The surface that this nanobody covers on a bacterial L-rhamnose 1-epimerase is made of helices, neighboring strands and loops, and it mixes acidic side chains with aromatic and aliphatic ones. Structures and outcomes here all come from computation, not from experiment.

The target's sequence is: MERFAWKATVKEGKLEEYKYRHANIWPEMKQVLKEAGISNYTIWNVGNELFGYFECEKGVAYAEKYQAESPVVDKWNEYMKDVMVMEMDPKTGAQPKMQQVFFLP

The starting nanobody is: QVQLQESGGGLVQSGGSLRLSCAASRNISIFRTMGWYRQAPGNQRELVASIKRDGDTNYVDSVKGRFTISRDIAENTVYLQMNSLNPEDTAVYYCKGLISRIHGSVPYWGKGTQVTVSS

A model of the two together, with the target as the first chain:
């Protein structure tokens, strides 16, 4: 069991739309999450800052590959692009990796 | 870690040809879209050509018919064949890959390769 956390930003004025789209998440996206081995997925906000956390039953590498190769995730990304932006590491051009600093089993 | 490395740039005479290569450190099937962008001094970086996962291609009007984007999945490489080059094609050319995630799309950029077309 591996753990993953992410950070992103909701576009100005789009927080309620972001919540609505997740409350009405597509059934095929739920299936993708299940097949990728993602569980205990939560998303939190303070203002327009978003924080996500999930657990990877099959490991993070497996989950990332499954997402990357999914046409459903492609469509979900296109659908969501008008409500959020992904924060990028200026050195790598990739999403900054959040570091786990504590774990109590 | 996903890394993209361009090669094949250089100096070429007007009317000449070059082939750019973009080698990926991972299987390129992970990219929803791969593409080539260019930036001349004083200009914004602009799309030149792109190829989607399904093989569908797109080109900016100024290169249509002269440039061809292609890929070799077995070699994890994307190519830009540039024919009938003119001095206005002079720029740094960048490879870009876009990866889908459940929490947003993630772009990856190469470092760029210089193309200079002399008159």
């Amino acid at each position: 069991m591996e753990r993953f956390a992410w950070k992103a930003t909701v576009k100005e004025g789009k927080l309620e739309e972001y919540k609505y789209r997740h409350a009405n998440i597509w059934p095929e996206m739920k299936q993708v999450l299940k097949e990728a081995g993602i569980s205990n997925y939560t998303i939190w906000n303070v203002g327009n800052e978003l924080f996500g956390y999930f657990e990877c039953e099959k490991g993070v590498a497996y989950a990332e590959k499954y997402q990357a190769e999914s046409p459903v995730v492609d469509k979900w990304n296109e659908y969501m692009k008008d409500v959020m932006v992904m924060e990028m590491d200026p050195k790598t051009g990739a999403q900054p990796k959040m570091q786990q600093v504590f774990f109590l089993p | 870690q996903v890394q993209l490395q361009e090669s094949g740039g250089g100096l070429v005479q007007s009317g000449g040809s070059l082939r750019l290569s973009c080698a990926a450190s991972r299987n390129i099937s992970i990219f929803r879209t791969m593409g080539w962008y260019r930036q001349a001094p004083g200009n914004q970086r602009e799309l030149v050509a792109s190829i989607k996962r399904d093989g569908d291609t797109n080109y900016v009007d100024s290169v249509k018919g002269r440039f061809t984007i292609s890929r070799d999945i077995a070699e994890n490489t994307v190519y830009l064949q540039m024919n009938s080059l003119n001095p206005e094609d002079t720029a740094v050319y960048y490879c870009k890959g876009l990866i889908s995630r459940i929490h947003g799309s993630v772009p990856y950029w190469g470092k760029g390769t210089q193309v200079t077309v002399s008159s």

Numbering runs sequentially along each chain, not by an antibody scheme. At the outset, the binder's CDR1 and CDR2 meet the target's Ala68, Glu69 and Asp74. In CDR3, binder Ile102 lies among target Met29, Leu33, Tyr41 and Phe54, and binder His103 rests against target Phe4, Trp6 and Met86. Every substitution is made in the binder, on the running best.

How does changing histidine 103 to tyrosine and serine 105 to isoleucine affect binding? It boosts predicted binding, and this design becomes the running best. Tyr103 keeps the histidine's contacts with target Phe4, Trp6 and Met86 and its hydrogen bond to Gln95. Ile105 packs against target Asn77 where the serine formed a hydrogen bond, and the backbone of binder Gly104 now bonds to that asparagine. Binder Arg101 also gains a salt bridge to target Glu64. The larger ring may suit its aromatic neighbors, but neither substitution can be credited alone.

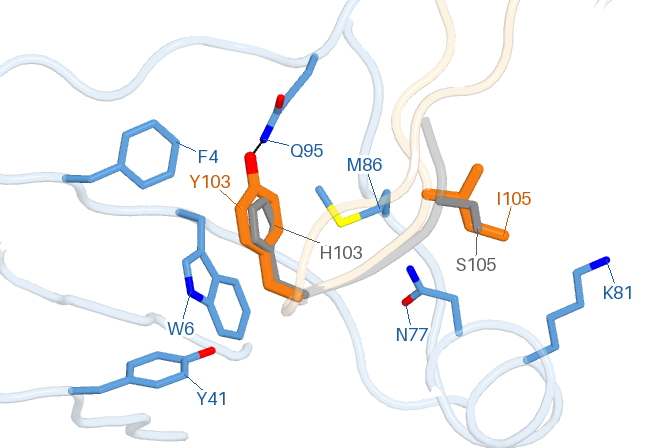
Histidine 103 to tyrosine and serine 105 to isoleucine near target Phe4, Trp6, Asn77 and Met86, with old side chains gray, new ones orange and target residues blue. Dashes in these pictures mark polar contacts in a single prediction; only those that persist from model to model count as bonds in the text.

Is the design with isoleucine 28 to leucine and threonine 57 to isoleucine going to bind worse? No, it is predicted to bind better, and both substitutions carry forward. Neither position, in CDR1 and CDR2 respectively, touches the target consistently before or after. Nearby, binder Ser29 picks up a hydrogen bond to target Glu69, and Ile30 settles against Ala68. An adjustment of CDR1 is plausible, though any effect is indirect.

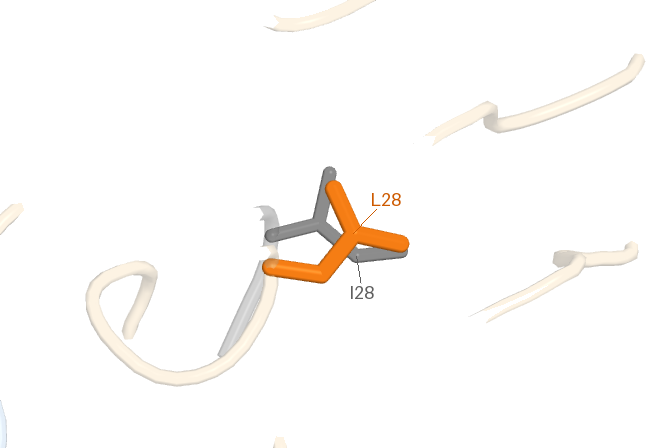
Isoleucine 28 to leucine, with no target residue near enough to draw.

With serine 100 to glycine and tyrosine 103 to aspartate, would you expect a stronger or weaker binder? Weaker, in the prediction. Gly100 has no hydroxyl to continue the serine's hydrogen bond to target Asp74. Asp103 still touches target Trp6 and Met86 but loses Phe4 and Gln95. Either loss could matter, and the running best stays.

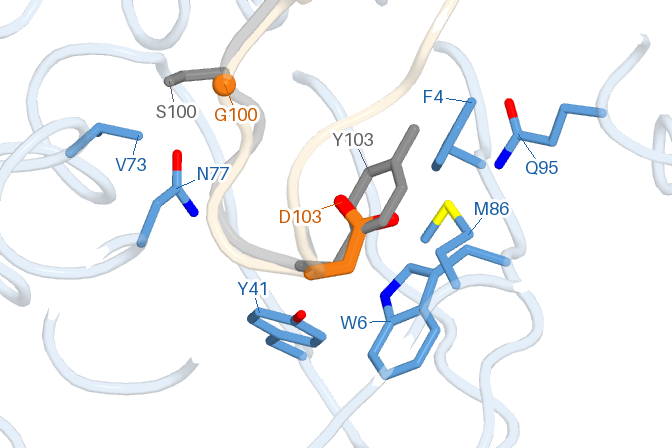
Serine 100 to glycine and tyrosine 103 to aspartate, with target Phe4, Trp6, Val73 and Met86.

Suppose you need a binder at least as good as the running best: does isoleucine 102 to leucine with tyrosine 103 to methionine clear that bar? No, its predicted binding falls short. Leu102 retains target Leu33, Phe54 and Gln67 but no longer meets Met29 or Tyr41, while Met103 gives up Phe4 and the bond to Gln95. Both newcomers are hydrophobic, which suggests that shape matters here as well as greasiness.

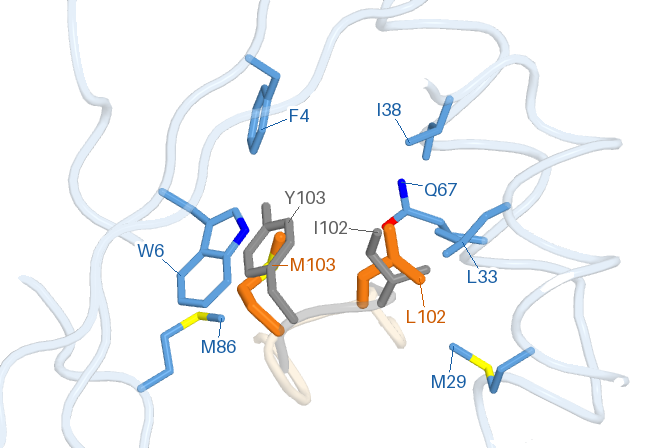
Isoleucine 102 to leucine and tyrosine 103 to methionine, with target Phe4, Trp6, Met29, Leu33 and Gln67.

Is binding diminished by serine 100 to lysine and tyrosine 103 to isoleucine? Yes, predicted binding is greatly diminished. The complex cannot be modelled with confidence, so there are no new contacts to read. The substitutions remove the hydroxyl that bonds to target Asp74 and the ring that lies on Phe4 and Trp6. A long lysine may not fit where serine does, even beside an acid.

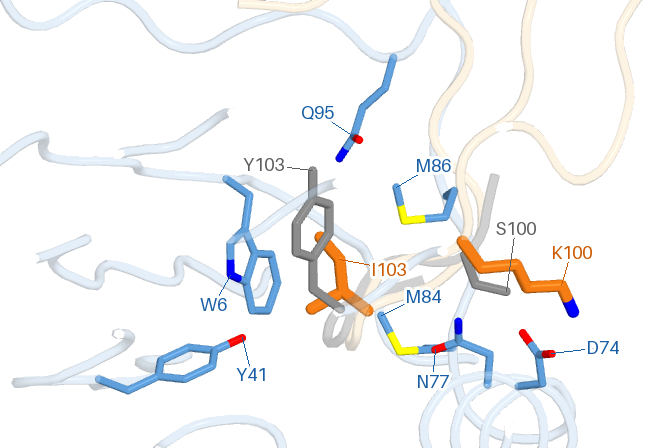
Serine 100 to lysine and tyrosine 103 to isoleucine, with target Trp6, Asp74 and Met86.

Are serine 29 to isoleucine and isoleucine 30 to leucine harmful or helpful to the complex? Harmful, according to the model. Leu30 packs on target Ala68 and Glu69 just as the isoleucine does. Ile29, however, cannot donate the serine's side-chain hydrogen bond to Glu69 and loses regular contact with the target, making it the likelier cause.

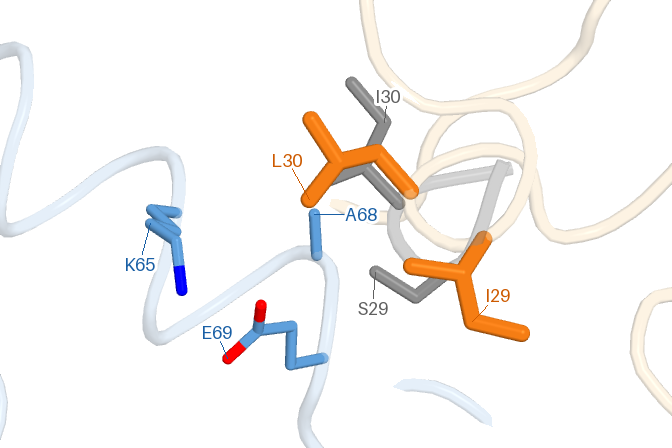
Serine 29 to isoleucine and isoleucine 30 to leucine, with target Lys65, Ala68 and Glu69.

What do tyrosine 103 to proline and glycine 104 to phenylalanine do to binding? They severely erode predicted binding, and no reliable bound arrangement emerges. In the running best, Tyr103 covers the target's aromatic patch and the Gly104 backbone bonds to target Asn77. Proline restricts the backbone and phenylalanine adds bulk, so together they may distort the tip of CDR3.

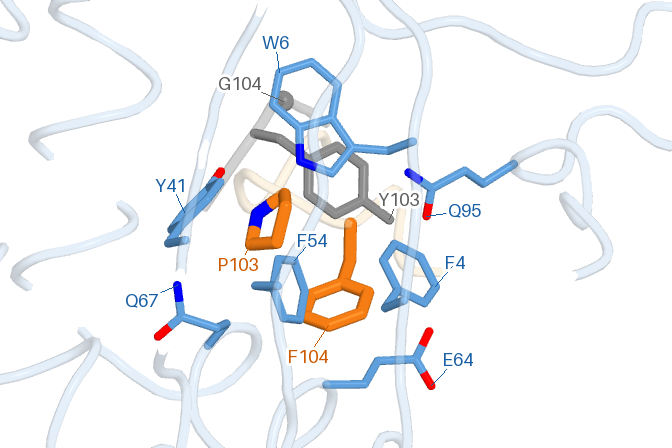
Tyrosine 103 to proline and glycine 104 to phenylalanine, with target Phe4, Trp6, Tyr41 and Phe54.

Will tyrosine 103 to histidine with isoleucine 105 to leucine bind the target worse? Yes, it is predicted to. The restored histidine touches target Phe4 and Trp6 but lacks the tyrosine's contacts with Met86 and Gln95, while Leu105 still packs on Asn77. Binder Arg32 also loses its hold on target Asp74. This fits a preference for tyrosine over histidine, although position 105 has again changed alongside it.

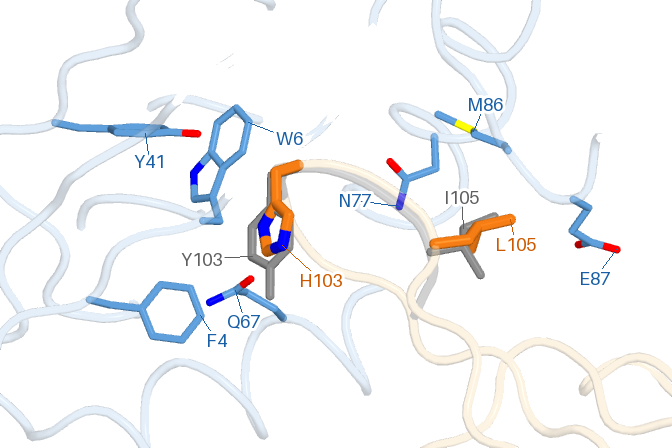
Tyrosine 103 to histidine and isoleucine 105 to leucine, with target Phe4, Trp6, Asn77 and Met86.

If serine 29 to tyrosine and arginine 101 to serine are made, is the result stronger or weaker? The computed binding is weaker. Tyr29 has a hydroxyl yet does not keep the bond to target Glu69, perhaps because the ring holds it too far out. Ser101 preserves the backbone bond to target Asn77 but has neither the length nor the charge to pair with Glu64.

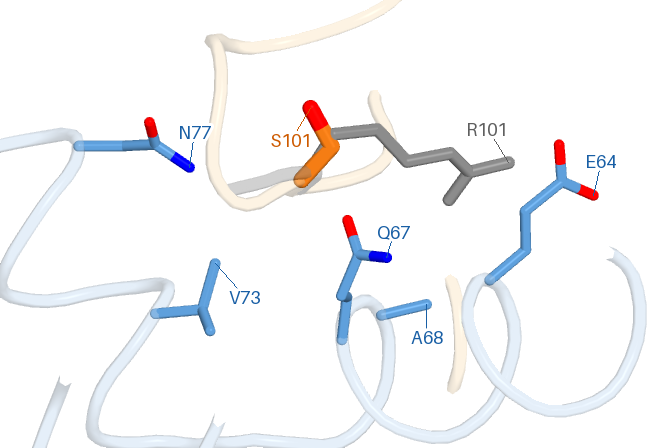
Arginine 101 to serine, with target Glu64, Gln67 and Asn77.

Does tyrosine 103 to aspartate with glycine 104 to arginine measure up to the running best? Yes, it roughly matches it in predicted binding, though it does not replace it. Asp103 leaves the tyrosine's site and hydrogen-bonds to target Tyr18, His22 and Trp76. Arg104 keeps the backbone bond to Asn77 and takes over the contacts with Trp6 and Gln95. These new interactions may offset the missing ring, so the effect of aspartate at 103 seems to depend on its neighbors.

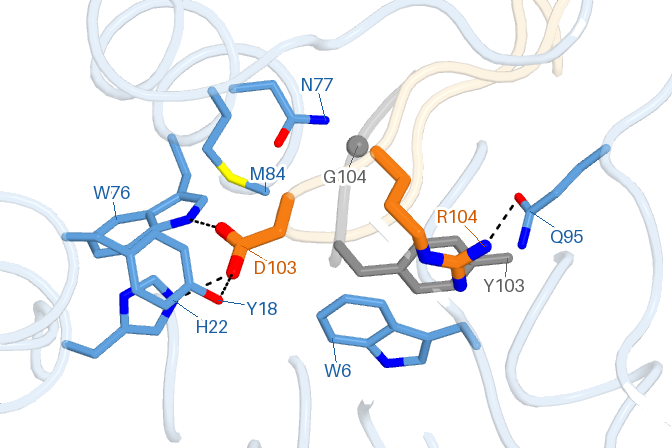
Tyrosine 103 to aspartate and glycine 104 to arginine, with target Trp6, Tyr18, His22, Trp76 and Gln95.

Does binding diminish with serine 29 to aspartate and proline 107 to threonine? Yes, in the model it does. Asp29 only grazes target Ala68 and Glu69, and the serine's hydrogen bond is gone, as might be expected when one carboxylate faces another. Thr107 packs on target Met88 as the proline does, so the contacts point more toward position 29.

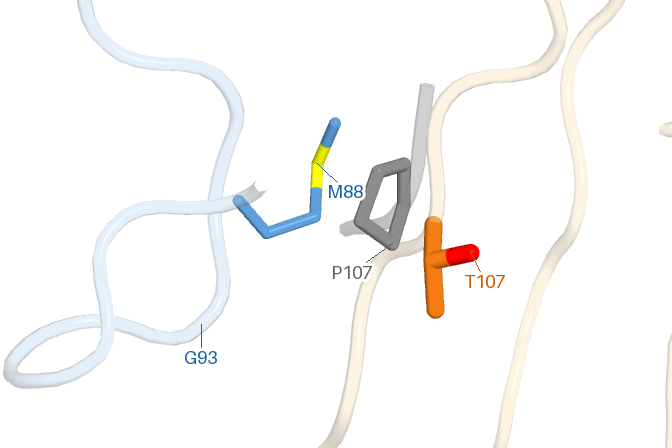
Proline 107 to threonine, with target Met88 and Gly93.

Do isoleucine 102 to asparagine and proline 107 to alanine harm or help the complex? They are predicted to help, and this design becomes the running best. Asn102 gives up packing on target Met29 and Phe54, but stays against Leu33 and adds side-chain hydrogen bonds to Tyr41 and Gln67. This largely hydrophobic pocket thus offers polar partners that isoleucine cannot use. Ala107, which unlike proline has a backbone NH, forms a backbone-to-backbone hydrogen bond with target Met88. Binder Lys96 and Leu98 also engage target Glu87, and Tyr103 trades Met86 for Met88. Either substitution, or both, could supply the gain.

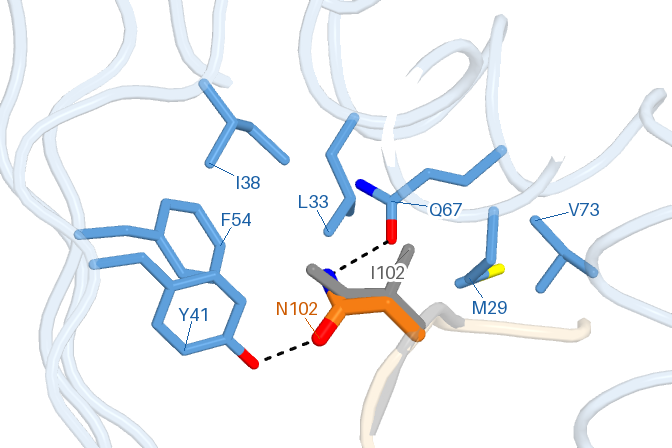
Isoleucine 102 to asparagine, with target Met29, Leu33, Tyr41, Phe54 and Gln67.

How is binding changed by arginine 53 to asparagine and valine 106 to alanine? The pair erodes predicted binding. Arg53, in CDR2, forms a salt bridge with target Asp74 and bonds to the backbone of Ala68, whereas the shorter, neutral Asn53 hardly reaches Asp74. Ala106 loses the valine's packing on target Pro90, and binder Arg101 lets go of Glu64. Both shortened side chains probably give up something useful.

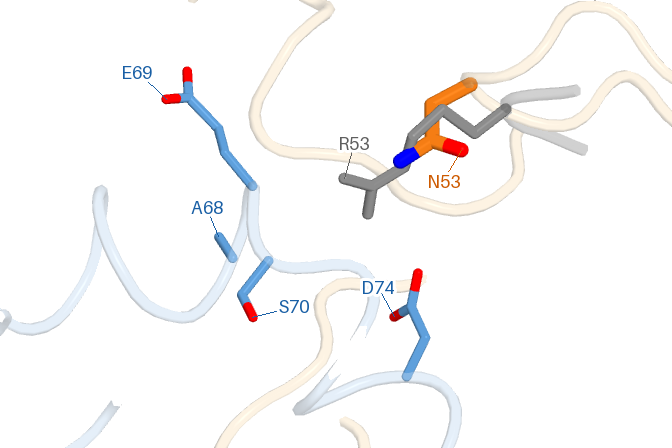
Arginine 53 to asparagine, with target Ala68, Glu69 and Asp74.

Is the design with arginine 101 to proline and tyrosine 103 to tryptophan going to bind worse? Yes, far worse in the prediction. Pro101 keeps the backbone bond to target Asn77 but loses the salt bridge to Glu64. Trp103 still packs on target Phe4 and Trp6, exchanging Met88 for Phe54. Binder Arg32 also ends up near the like charge of target Lys81. A stiffer loop carrying a bulkier ring may sit poorly as a whole.

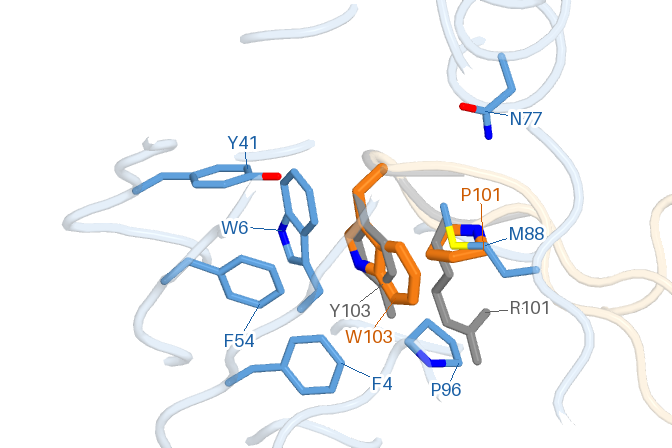
Arginine 101 to proline and tyrosine 103 to tryptophan, with target Phe4, Trp6, Phe54, Asn77 and Met88.

Would you call the result of arginine 101 to lysine and asparagine 102 to threonine stronger or weaker? Much weaker, as modelled. Lys101 retains the salt bridge to target Glu64 but not the arginine's packing against it. Thr102 still bonds to target Gln67 and touches Met29, but loses Tyr41. The contacts of binder Lys96 and Leu98 with target Glu87 also disappear. Keeping charge and polarity appears not to be enough, though the contacts only partly explain so large a drop.

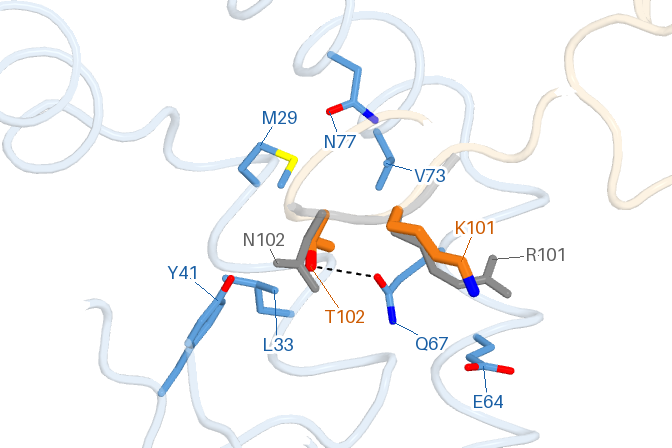
Arginine 101 to lysine and asparagine 102 to threonine, with target Met29, Tyr41, Glu64 and Gln67.

Does serine 29 to methionine with tyrosine 103 to arginine reach the bar set by the running best? No, it is predicted to fall far short. Met29 loses the serine's contact with target Glu69. Arg103 packs on target Phe4, Trp6 and Met86, but puts a charge on a largely nonpolar patch, which may be costly. Binder Arg32 also loses its bonds to target Asp74.

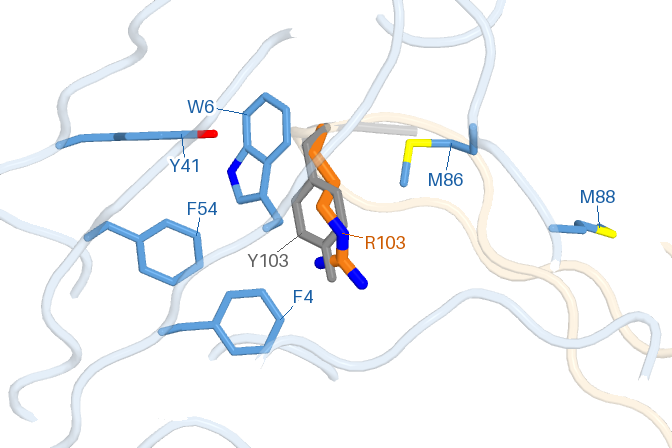
Tyrosine 103 to arginine, with target Phe4, Trp6, Met86 and Met88.

The best design overall is the one that introduces Asn102 and Ala107, while carrying Leu28, Ile57, Tyr103 and Ile105 forward. Its interface is modelled with confidence, and its predicted binding is far better than that of the starting nanobody.

Its sequence is: QVQLQESGGGLVQSGGSLRLSCAASRNLSIFRTMGWYRQAPGNQRELVASIKRDGDINYVDSVKGRFTISRDIAENTVYLQMNSLNPEDTAVYYCKGLISRNYGIVAYWGKGTQVTVSS

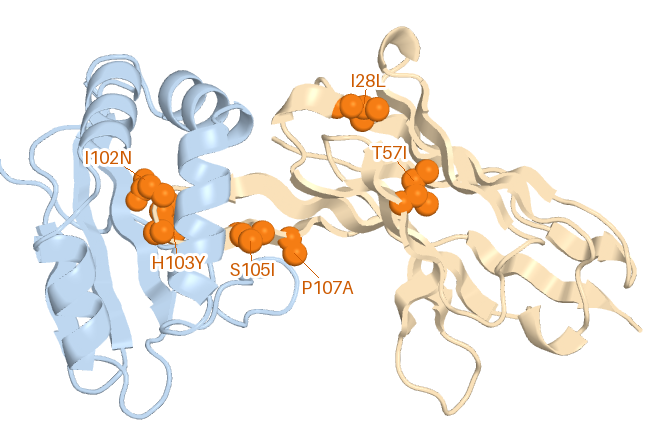
The whole final complex, with the target pale blue, the binder pale orange and the side chains that differ from the start as orange spheres.

What, then, does this target want? With the caution that substitutions are only tested in pairs, the predictions favor a CDR3 that places asparagine at 102, bonding to target Tyr41 and Gln67, and tyrosine at 103, lying on Phe4 and Trp6. Aspartate 103 with arginine 104 is a comparable alternative in the one setting tried. Further along, they favor isoleucine at 105 and alanine at 107, whose backbones pair with the target's Met86 to Met88 stretch, with valine at 106 against Pro90.

Around this core, the predictions favor positive charges facing the target's acids: binder Arg32 and Arg53 at Asp74, Arg101 at Glu64, and Lys96 at Glu87. Small hydrogen-bond donors complete the interface, with binder Ser29 at target Glu69 and Ser100 at Asp74. They disfavor designs with bulky or acidic residues at 29, replacements for Ser100, Arg53 or Arg101, or proline at 101 or 103.